# Mutating a minibinder against a bacterial formyl transferase domain

A lone tryptophan stands out among the arginine-rich loops and nonpolar helical surfaces of this site on the target, a bacterial formyl transferase N-terminal domain-containing protein.

Target sequence: MKAVLVTSQVTYIPRNHLALFEELYASAAPHLAGLVLLDNLSPRLLGAAAGLCLIGCRGIAGSLARNIFELPLGRRERIFDRLGLPVIRAKTMNDPKMVDWVKSNAVDLVINVRTRCIYKSEILNAPRLGCINIHHGLLPEFRGTMCDLYALWKNRRAGFTIHVMNEKIDAGRILVRQAVSVPGEKDYLQYLAKTGREEGSVVAMLLQAAARTGALPDGIPNRCEKPIFTRNPTRDQIRLFRQAGLLL

Starting binder, 89 residues: MKEIIKLLKKDFDDDEDLEEKAKIAREKRKEKGLDDDAYYSELGIFYSEDEIEEYRQDLALIKYKLKHGEPLSENELYVLIFDIFDDDY

Modelled complex:
């Protein structure tokens, strides 16, 4: 398998998703083909960190700030350097140079790890097996942004879903659903810290299966009679999360 | 707060159709009698694609206000702060 991982240069996820990449190194190294870092580094990140702190989301702010300050360590990049694999920086996966690179290197699969990029048809169709996404929510029920936070608030299971990407957001067929939270879990950053290894383990399993069969699993339809769509929280939402005991 | 907004504006790149979506959102909010600080939904949970599309148009209006130096309400600022990173599509 020739799988390329795509993530943003900076996230607020603990250690910038490092645990996911460490698990892939341990369990799926023969199937990795490269890393793409989408450039979102700017002074806007300082504004976000300060804003998160001001509005009472100190855990999220601290994680973001730590990830910014630890960028020079290049820990995700070093995993791919050890394997002799390319690390590519790009603004978007939709760049024609990026599409051409995926085709000319015979990339089998592109794996999107939580980016702002909306993939258009050119990149979606460039890898032999297409593109898959790790959604931080249990599809088909939880759609939108910050799904895990709302799931924790409603004392529902929070977790992740790996699904095939198409032009419609959160809509492609579901390959794997994995619950991560325990009942009554309240610490959002501790929850997020747990997801990375599980995400890496499940991706490794998919890569190993696809290598044996030549295809992704059929999965299940991404359909729900009564989906829940979530959004970026307002002041009142943050107040409700905190009243429910969530640590943000 | 002014310094936070100034930083959030740095390296601002427009979304496609930002101006059109912002215009639609402004007109719809005026028709509904919503002010700038009006709460979009008490729970922030939607059950239809029409409702989430209205939110996406409202988000474009927030970004338009940032781009053009218009004042942001407290709720708009909260929404904008989270929009920087959490686009897990």
């Amino acid at each position: 398998m020739k799988a390329v991982l795509v993530t943003s240069q900076v996230t607020y996820i603990p250690r910038n998703h490092l645990a996911l990449f460490e698990e892939l190194y341990a369990s799926a190294a023969p199937h990795l083909a490269g890393l793409v870092l989408l450039d979102n580094l700017s002074p806007r990140l300082l504004g976000a960190a300060a804003g998160l702190c001001l509005i009472g989301c100190r855990g999220i702010a601290g994680s973001l700030a730590r990830n910014i300050f630890e960028l020079p360590l290049g820990r995700r990049e070093r995993i791919f350097d050890r394997l002799g694999l390319p690390v590519i920086r790009a603004k978007t996966m939709n760049d024609p140079k990026m599409v051409d690179w995926v085709k000319s290197n015979a990339v089998d699969l592109v794996i999107n790890v939580r980016t702002r990029c909306i993939y258009k048809s050119e990149i979606l169709n460039a890898p032999r097996l297409g593109c898959i996404n790790i959604h931080h929510g249990l599809l088909p029920e939880f759609r939108g942004t910050m799904c895990d936070l709302y799931a924790l608030w409603k004392n529902r299971r929070a977790g992740f879903t790996i699904h095939v990407m198409n032009e419609k957001i959160d809509a492609g067929r579901i390959l794997v659903r994995q619950a991560v939270s325990v009942p009554g879990e309240k610490d959002y950053l501790q929850y997020l810290a747990k997801t990375g290894r599980e995400e890496g383990s499940v991706v490794a399993m998919l890569l190993q299966a696809a290598a044996r069969t030549g295809a992704l699993p059929d999965g299940i339809p991404n359909r729900c009679e009564k989906p829940i769509f979530t959004r970026n929280p307002t002041r009142d939402q943050i107040r409700l999360f905190r009243q429910a005991g969530l640590l943000l | 707060m002014k310094e936070i907004i100034k930083l959030l504006k740095k390296d601002f790149d427009d979304d496609e159709d930002l101006e059109e979506k912002a215009k639609i959102a402004r007109e719809k909010r005026k028709e509904k009698g919503l002010d700038d600080d009006a709460y979009y939904s008490e729970l922030g949970i939607f059950y239809s694609e029409d409702e989430i599309e209205e939110y996406r148009q409202d988000l474009a209006l927030i970004k338009y206000k940032l781009k053009h130096g218009e004042p942001l309400s407290e709720n708009e600022l909260y929404v904008l702060i989270f929009d920087i990173f959490d686009d897990d599509y």

That tryptophan is target Trp153. Every structure and effect on binding here comes from computation, not from experiment. Each mutant is made from the current lead, the best design so far.

## D86G

Problem: What follows when Asp86, in the binder's tail, becomes glycine?

Solution: The mutant is predicted to bind far worse. Aspartate forms a salt bridge with target Arg114 and rests against Met146, whereas glycine only grazes target Arg116. Losing the side chain probably leaves the tail less anchored and more flexible.

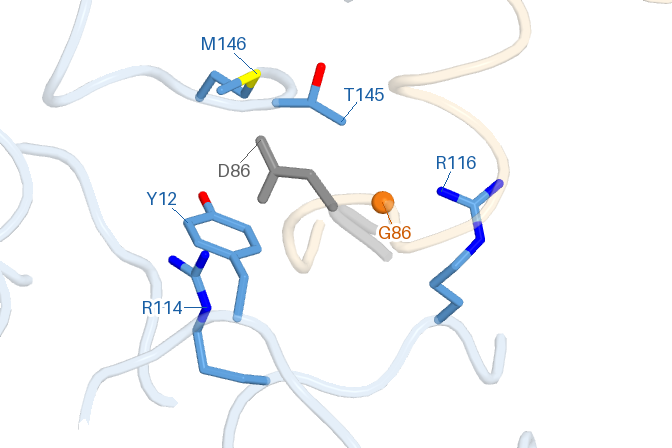
D86G near target Arg114, Arg116 and Met146, with the old side chain gray, the new orange and target residues blue. Only one of the repeated predictions is pictured each time, with dashes for its possible hydrogen bonds; the description keeps to bonds found in a majority of the models.

## L8Q, Y40M, F85Y and D88E

Problem: How do these mutations, spread from helix 1 to the tail, fare together?

Solution: They give a far poorer predicted binder. Originally, binder Leu8 touches target Gly47, Tyr40 meets target Arg231, Phe85 sits among target Tyr12, Leu45 and Leu64, and Asp88 pairs with target Arg114. The mutant cannot be placed reliably, so the cause is unresolved.

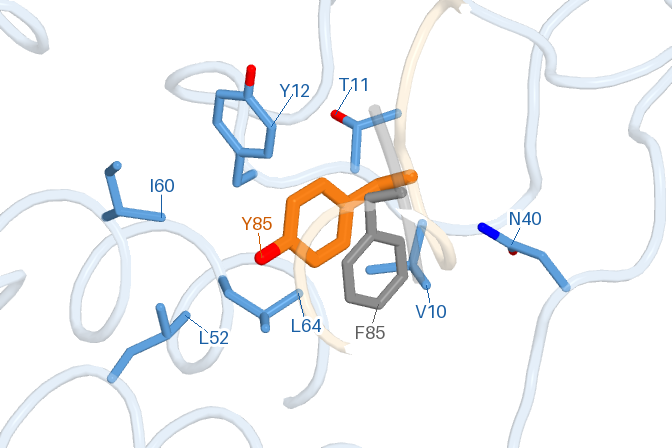
F85Y with target Tyr12, Leu52, Ile60 and Leu64.

## I4S, Y39L, Y55L and K63Y

Problem: What comes of changing helix 1, a loop and helix 3 in this way?

Solution: This combination is predicted to bind far worse, and its placement is uncertain. Binder Ile4 originally covers target Ala50, Gly51 and Leu54, while Tyr55 hydrogen-bonds to target Asn232. Disturbing these may outweigh removing binder Lys63 from beside the like-charged target Arg116. Binder Tyr39 has no steady contact to lose.

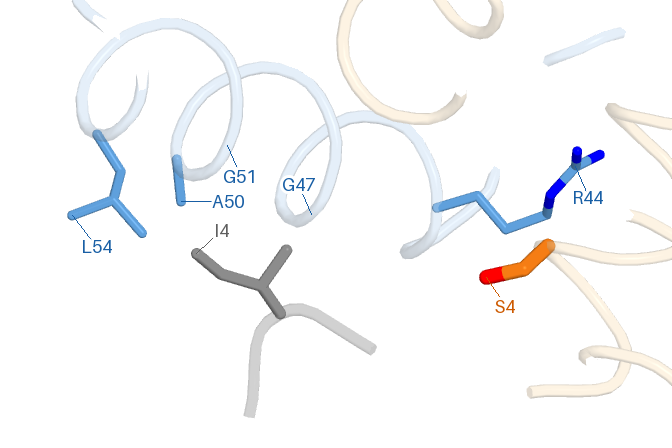
I4S laid onto the earlier design's pose, beside target Ala50, Gly51 and Leu54.

## D83I

Problem: How does isoleucine compare with Asp83 in binder helix 4?

Solution: It makes a far poorer predicted binder, with no dependable bound arrangement. Aspartate holds target Arg116 through a backbone hydrogen bond and a salt bridge. Isoleucine cannot pair with that charge, a likely reason for the decline.

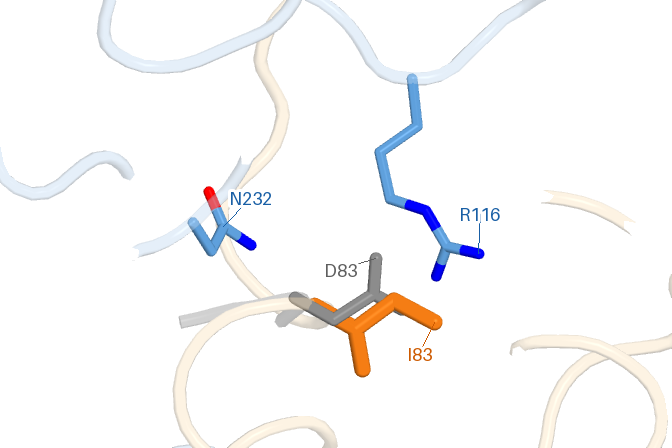
D83I beside target Arg116 and Asn232.

## Y55K, R56K, F82Y and D87F

Problem: What do these mutations in helix 3, helix 4 and the tail do?

Solution: The design is predicted to bind far worse, and its contacts cannot be modelled confidently. Binder Phe82 starts among target Leu52, Ile55, Met146 and Ile238, where a hydroxyl may fit badly. Replacing binder Tyr55 beside target Asn232, or Asp87 beside target Arg116, could also matter. Binder Arg56 has no regular partner.

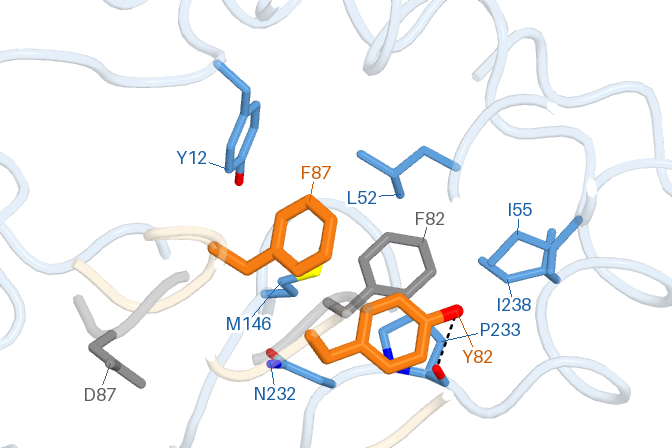
F82Y and D87F with target Tyr12, Leu52, Met146 and Ile238.

## F46L

Problem: What happens when the binder's loop residue Phe46 becomes leucine?

Solution: The mutant is predicted to bind better and becomes the current lead. Leucine keeps the packing and backbone hydrogen bond with target Phe229 but no longer leans on Arg231. Binder Gly44 gains a backbone bond to that arginine, Glu49 pairs with target Arg143, and Tyr55 reaches target Phe229. The smaller side chain may let the loop settle closer.

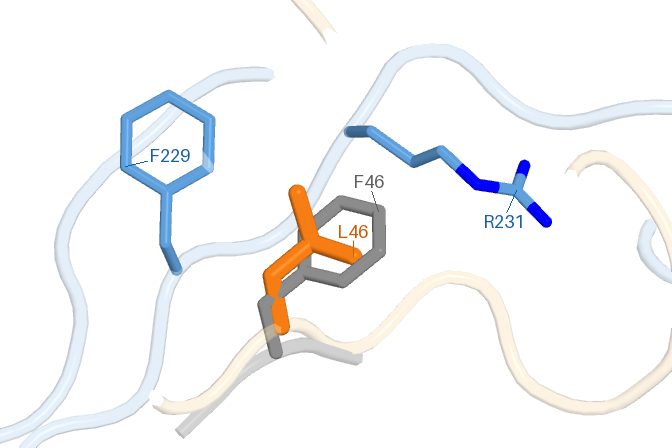
F46L beside target Phe229 and Arg231.

## K10M

Problem: How does methionine serve in place of binder Lys10, just after helix 1?

Solution: The result is a poorer predicted binder. Both side chains touch target Pro43, so that contact explains little. Indirect losses may matter, including binder Leu7's contact with the same proline and Asp11's hydrogen bond to target Ser42.

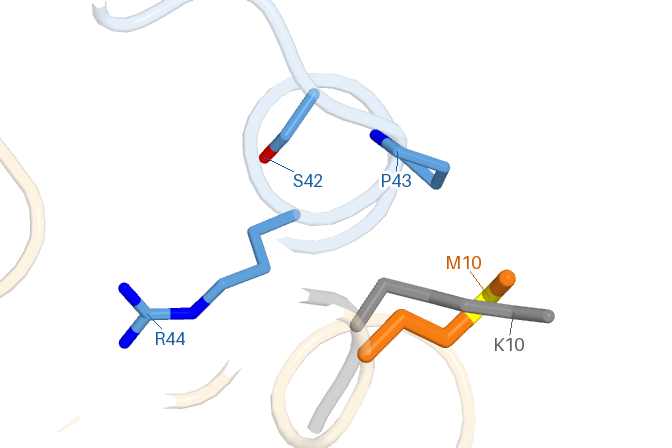
K10M with target Ser42, Pro43 and Arg44.

## Y78D

Problem: What if Tyr78 in binder helix 4 becomes aspartate?

Solution: This mutant is predicted to bind worse. Aspartate gains a salt bridge and hydrogen bond with target Arg235 but loses tyrosine's contact with target Ile238. Binder Glu49 also releases target Arg143. The new charge pair apparently cannot replace the ring's packing.

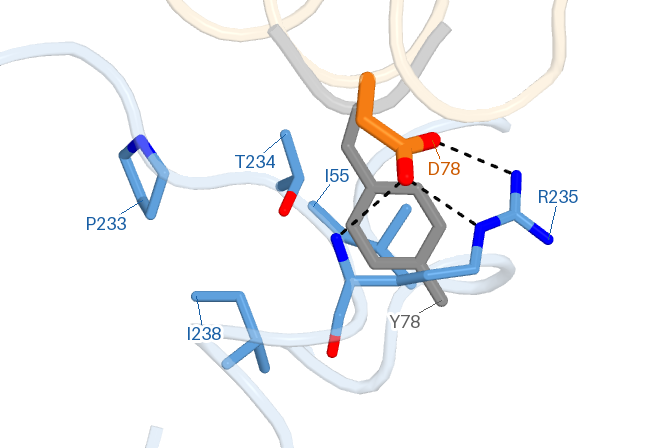
Y78D among target Ile55, Thr234, Arg235 and Ile238.

## L8M, Y39L, E49R and N75T

Problem: How does this set, which includes a charge reversal in helix 3, perform?

Solution: A far poorer predicted binder results, with no trustworthy placement. Arginine replacing binder Glu49 could repel target Arg143, and replacing Asn75 could cost a hydrogen bond to target Arg235. Neither effect is isolated from the other mutations.

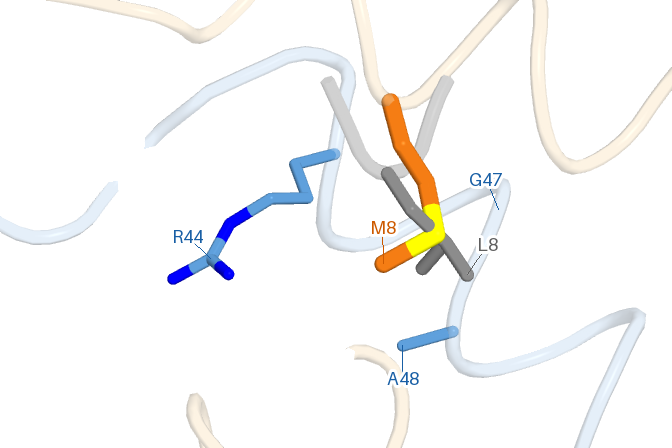
L8M near target Arg44, Gly47 and Ala48.

## D86T

Problem: What does threonine do at tail position 86?

Solution: Predicted binding is about the same, and the current lead stays. Like binder Asp86 in that design, threonine makes a backbone hydrogen bond to target Arg116 and touches Met146; it also reaches target Thr145. Taken with D86G, this suggests that having a side chain matters more here than its charge.

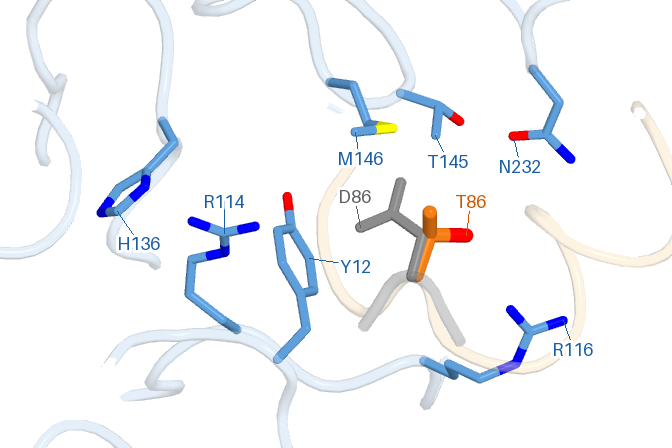
D86T with target Arg116, Thr145 and Met146.

## I4V

Problem: What is the effect of trimming one carbon from Ile4 in binder helix 1?

Solution: With valine, the design is predicted to bind worse. It retains contact with target Ala50 and Gly51 but falls short of Leu54, suggesting that this nonpolar patch rewards isoleucine's reach.

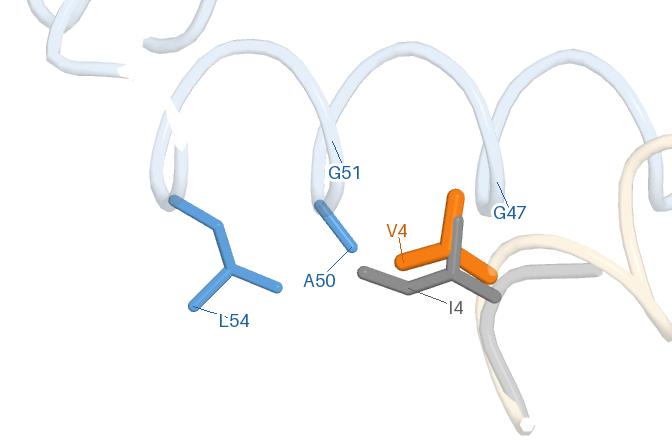
I4V facing target Ala50, Gly51 and Leu54.

## I45W, Y47L, E49D and D83S

Problem: What happens when the central loop changes along with helices 3 and 4?

Solution: The mutant is a poorer predicted binder. Binder Trp45 trades target Ile228 for a broader surface including Trp153 and Phe241, and Leu47 bonds to the backbone of target Phe229. However, binder positions 49 and 83 lose their salt bridges to target Arg143 and Arg116, which may outweigh those gains.

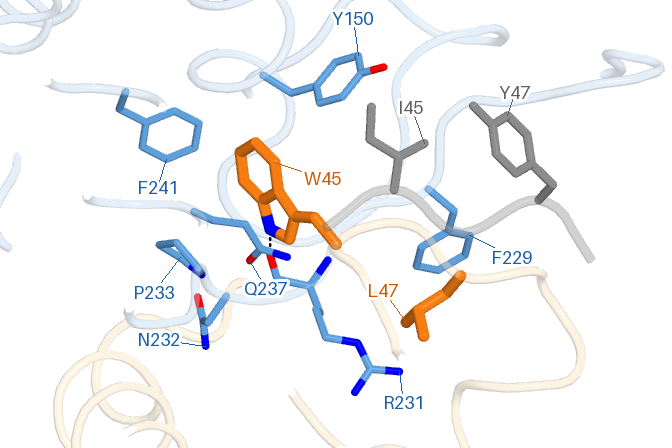
I45W and Y47L with target Tyr150, Phe229, Arg231 and Phe241.

## I4V, Y78D, D86T and D87Y

Problem: How do three familiar mutations behave alongside a tyrosine at tail position 87?

Solution: Together they yield a far poorer predicted binder. Contacts with target Leu54 and Ile238 disappear again. Binder Tyr87 also gives up aspartate's salt bridge to target Arg114 and backbone bond to Thr115. The losses plausibly accumulate.

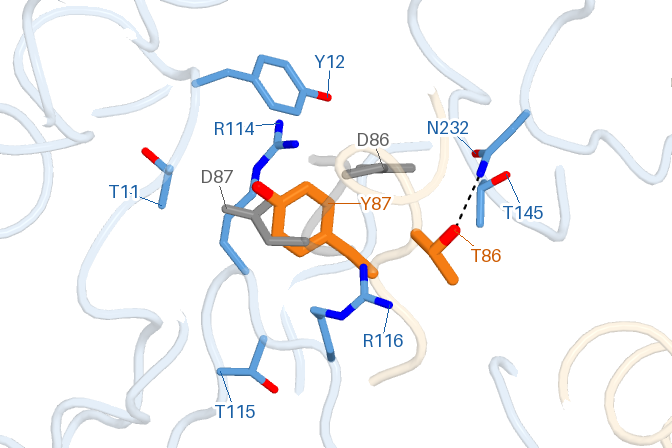
D87Y and D86T near target Arg114, Thr115 and Arg116.

## Y39L, E74P, F85I and D88E

Problem: Where do these mutations in the central loop, helix 4 and tail leave the design?

Solution: It is predicted to bind better, and all four enter the current lead. Binder Glu88 keeps the salt bridge to target Arg114 and adds a hydrogen bond to His135. Binder Pro74 loses the salt bridge to target Arg235, but Asp37 forms one, and Asn75 gains hydrogen bonds to target Asp236. Binder Ile85 retains target Tyr12 and Leu52 while losing Ile60, and binder Leu39 remains peripheral. No single mutation can take the credit.

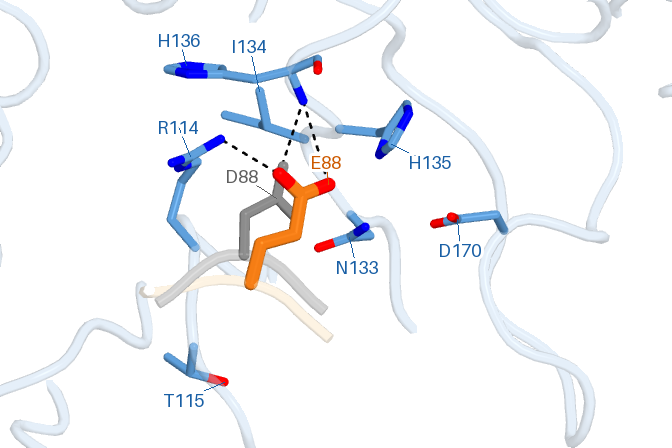
D88E with target Arg114, His135, His136 and Asp170.

## L43D

Problem: What follows when the binder's loop residue Leu43 becomes aspartate?

Solution: The mutant is predicted to bind about equally well and is not kept. Leucine only skims target Trp153, while aspartate lies against it, apparently without net benefit.

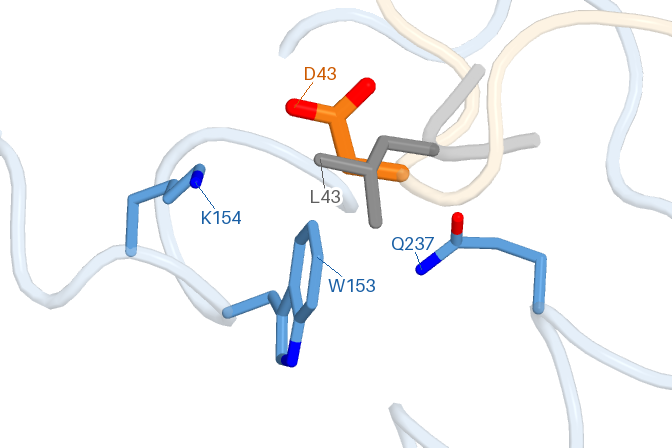
L43D beside target Trp153, Lys154 and Gln237.

## S41G

Problem: How does glycine compare with binder Ser41 in the same loop?

Solution: Predicted binding is essentially unchanged, so serine stays. Both residues hydrogen-bond to target Arg231 through their backbone, which probably makes the side chain dispensable.

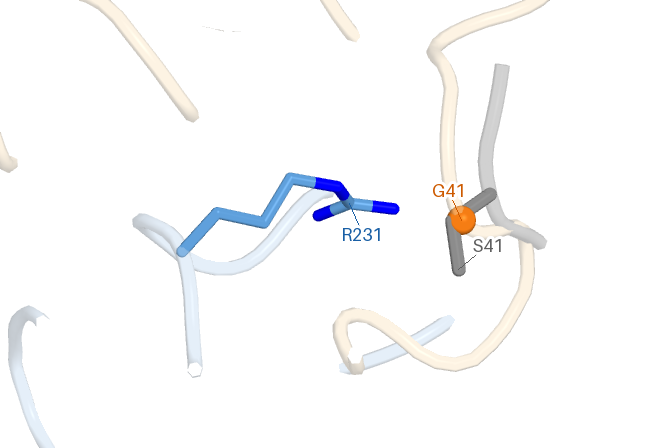
S41G beside target Arg231.

## The final design

The best design carries Y39L, F46L, E74P, F85I and D88E, and is predicted to bind far better than the start, with a confidently modelled interface.

Final sequence: MKEIIKLLKKDFDDDEDLEEKAKIAREKRKEKGLDDDALYSELGILYSEDEIEEYRQDLALIKYKLKHGEPLSPNELYVLIFDIIDDEY

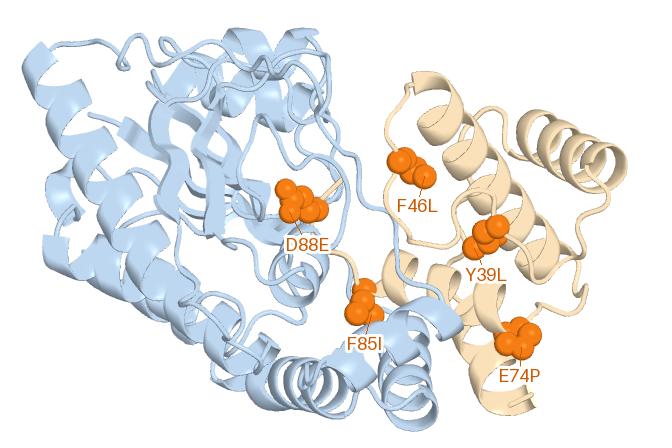
The final complex, with the target pale blue, the binder pale orange and side chains that differ from the start as orange spheres.

## What this target wants

The predictions favor nonpolar bulk against the target surface around Leu52, Leu54, Ile55 and Ile238, supplied by binder Ile4, Tyr78, Ile81, Phe82 and Ile85. Single mutations support this at positions 4 and 78.

They also favor acidic side chains facing the target's loop arginines: binder Asp83 for target Arg116, Glu49 for target Arg143, and Asp87 and Glu88 for target Arg114. Only Asp83 is tested alone. In the binder's central loop, leucine is preferred to phenylalanine at 46, alongside backbone bonds to target Phe229 and Arg231. Binder positions 41, 43 and 86 tolerate glycine, aspartate and threonine, respectively.

The predictions argue against shortening Ile4, or placing methionine at 10, aspartate at 78, isoleucine at 83 or glycine at 86. They also suggest caution with any new contact that costs existing packing or salt bridges.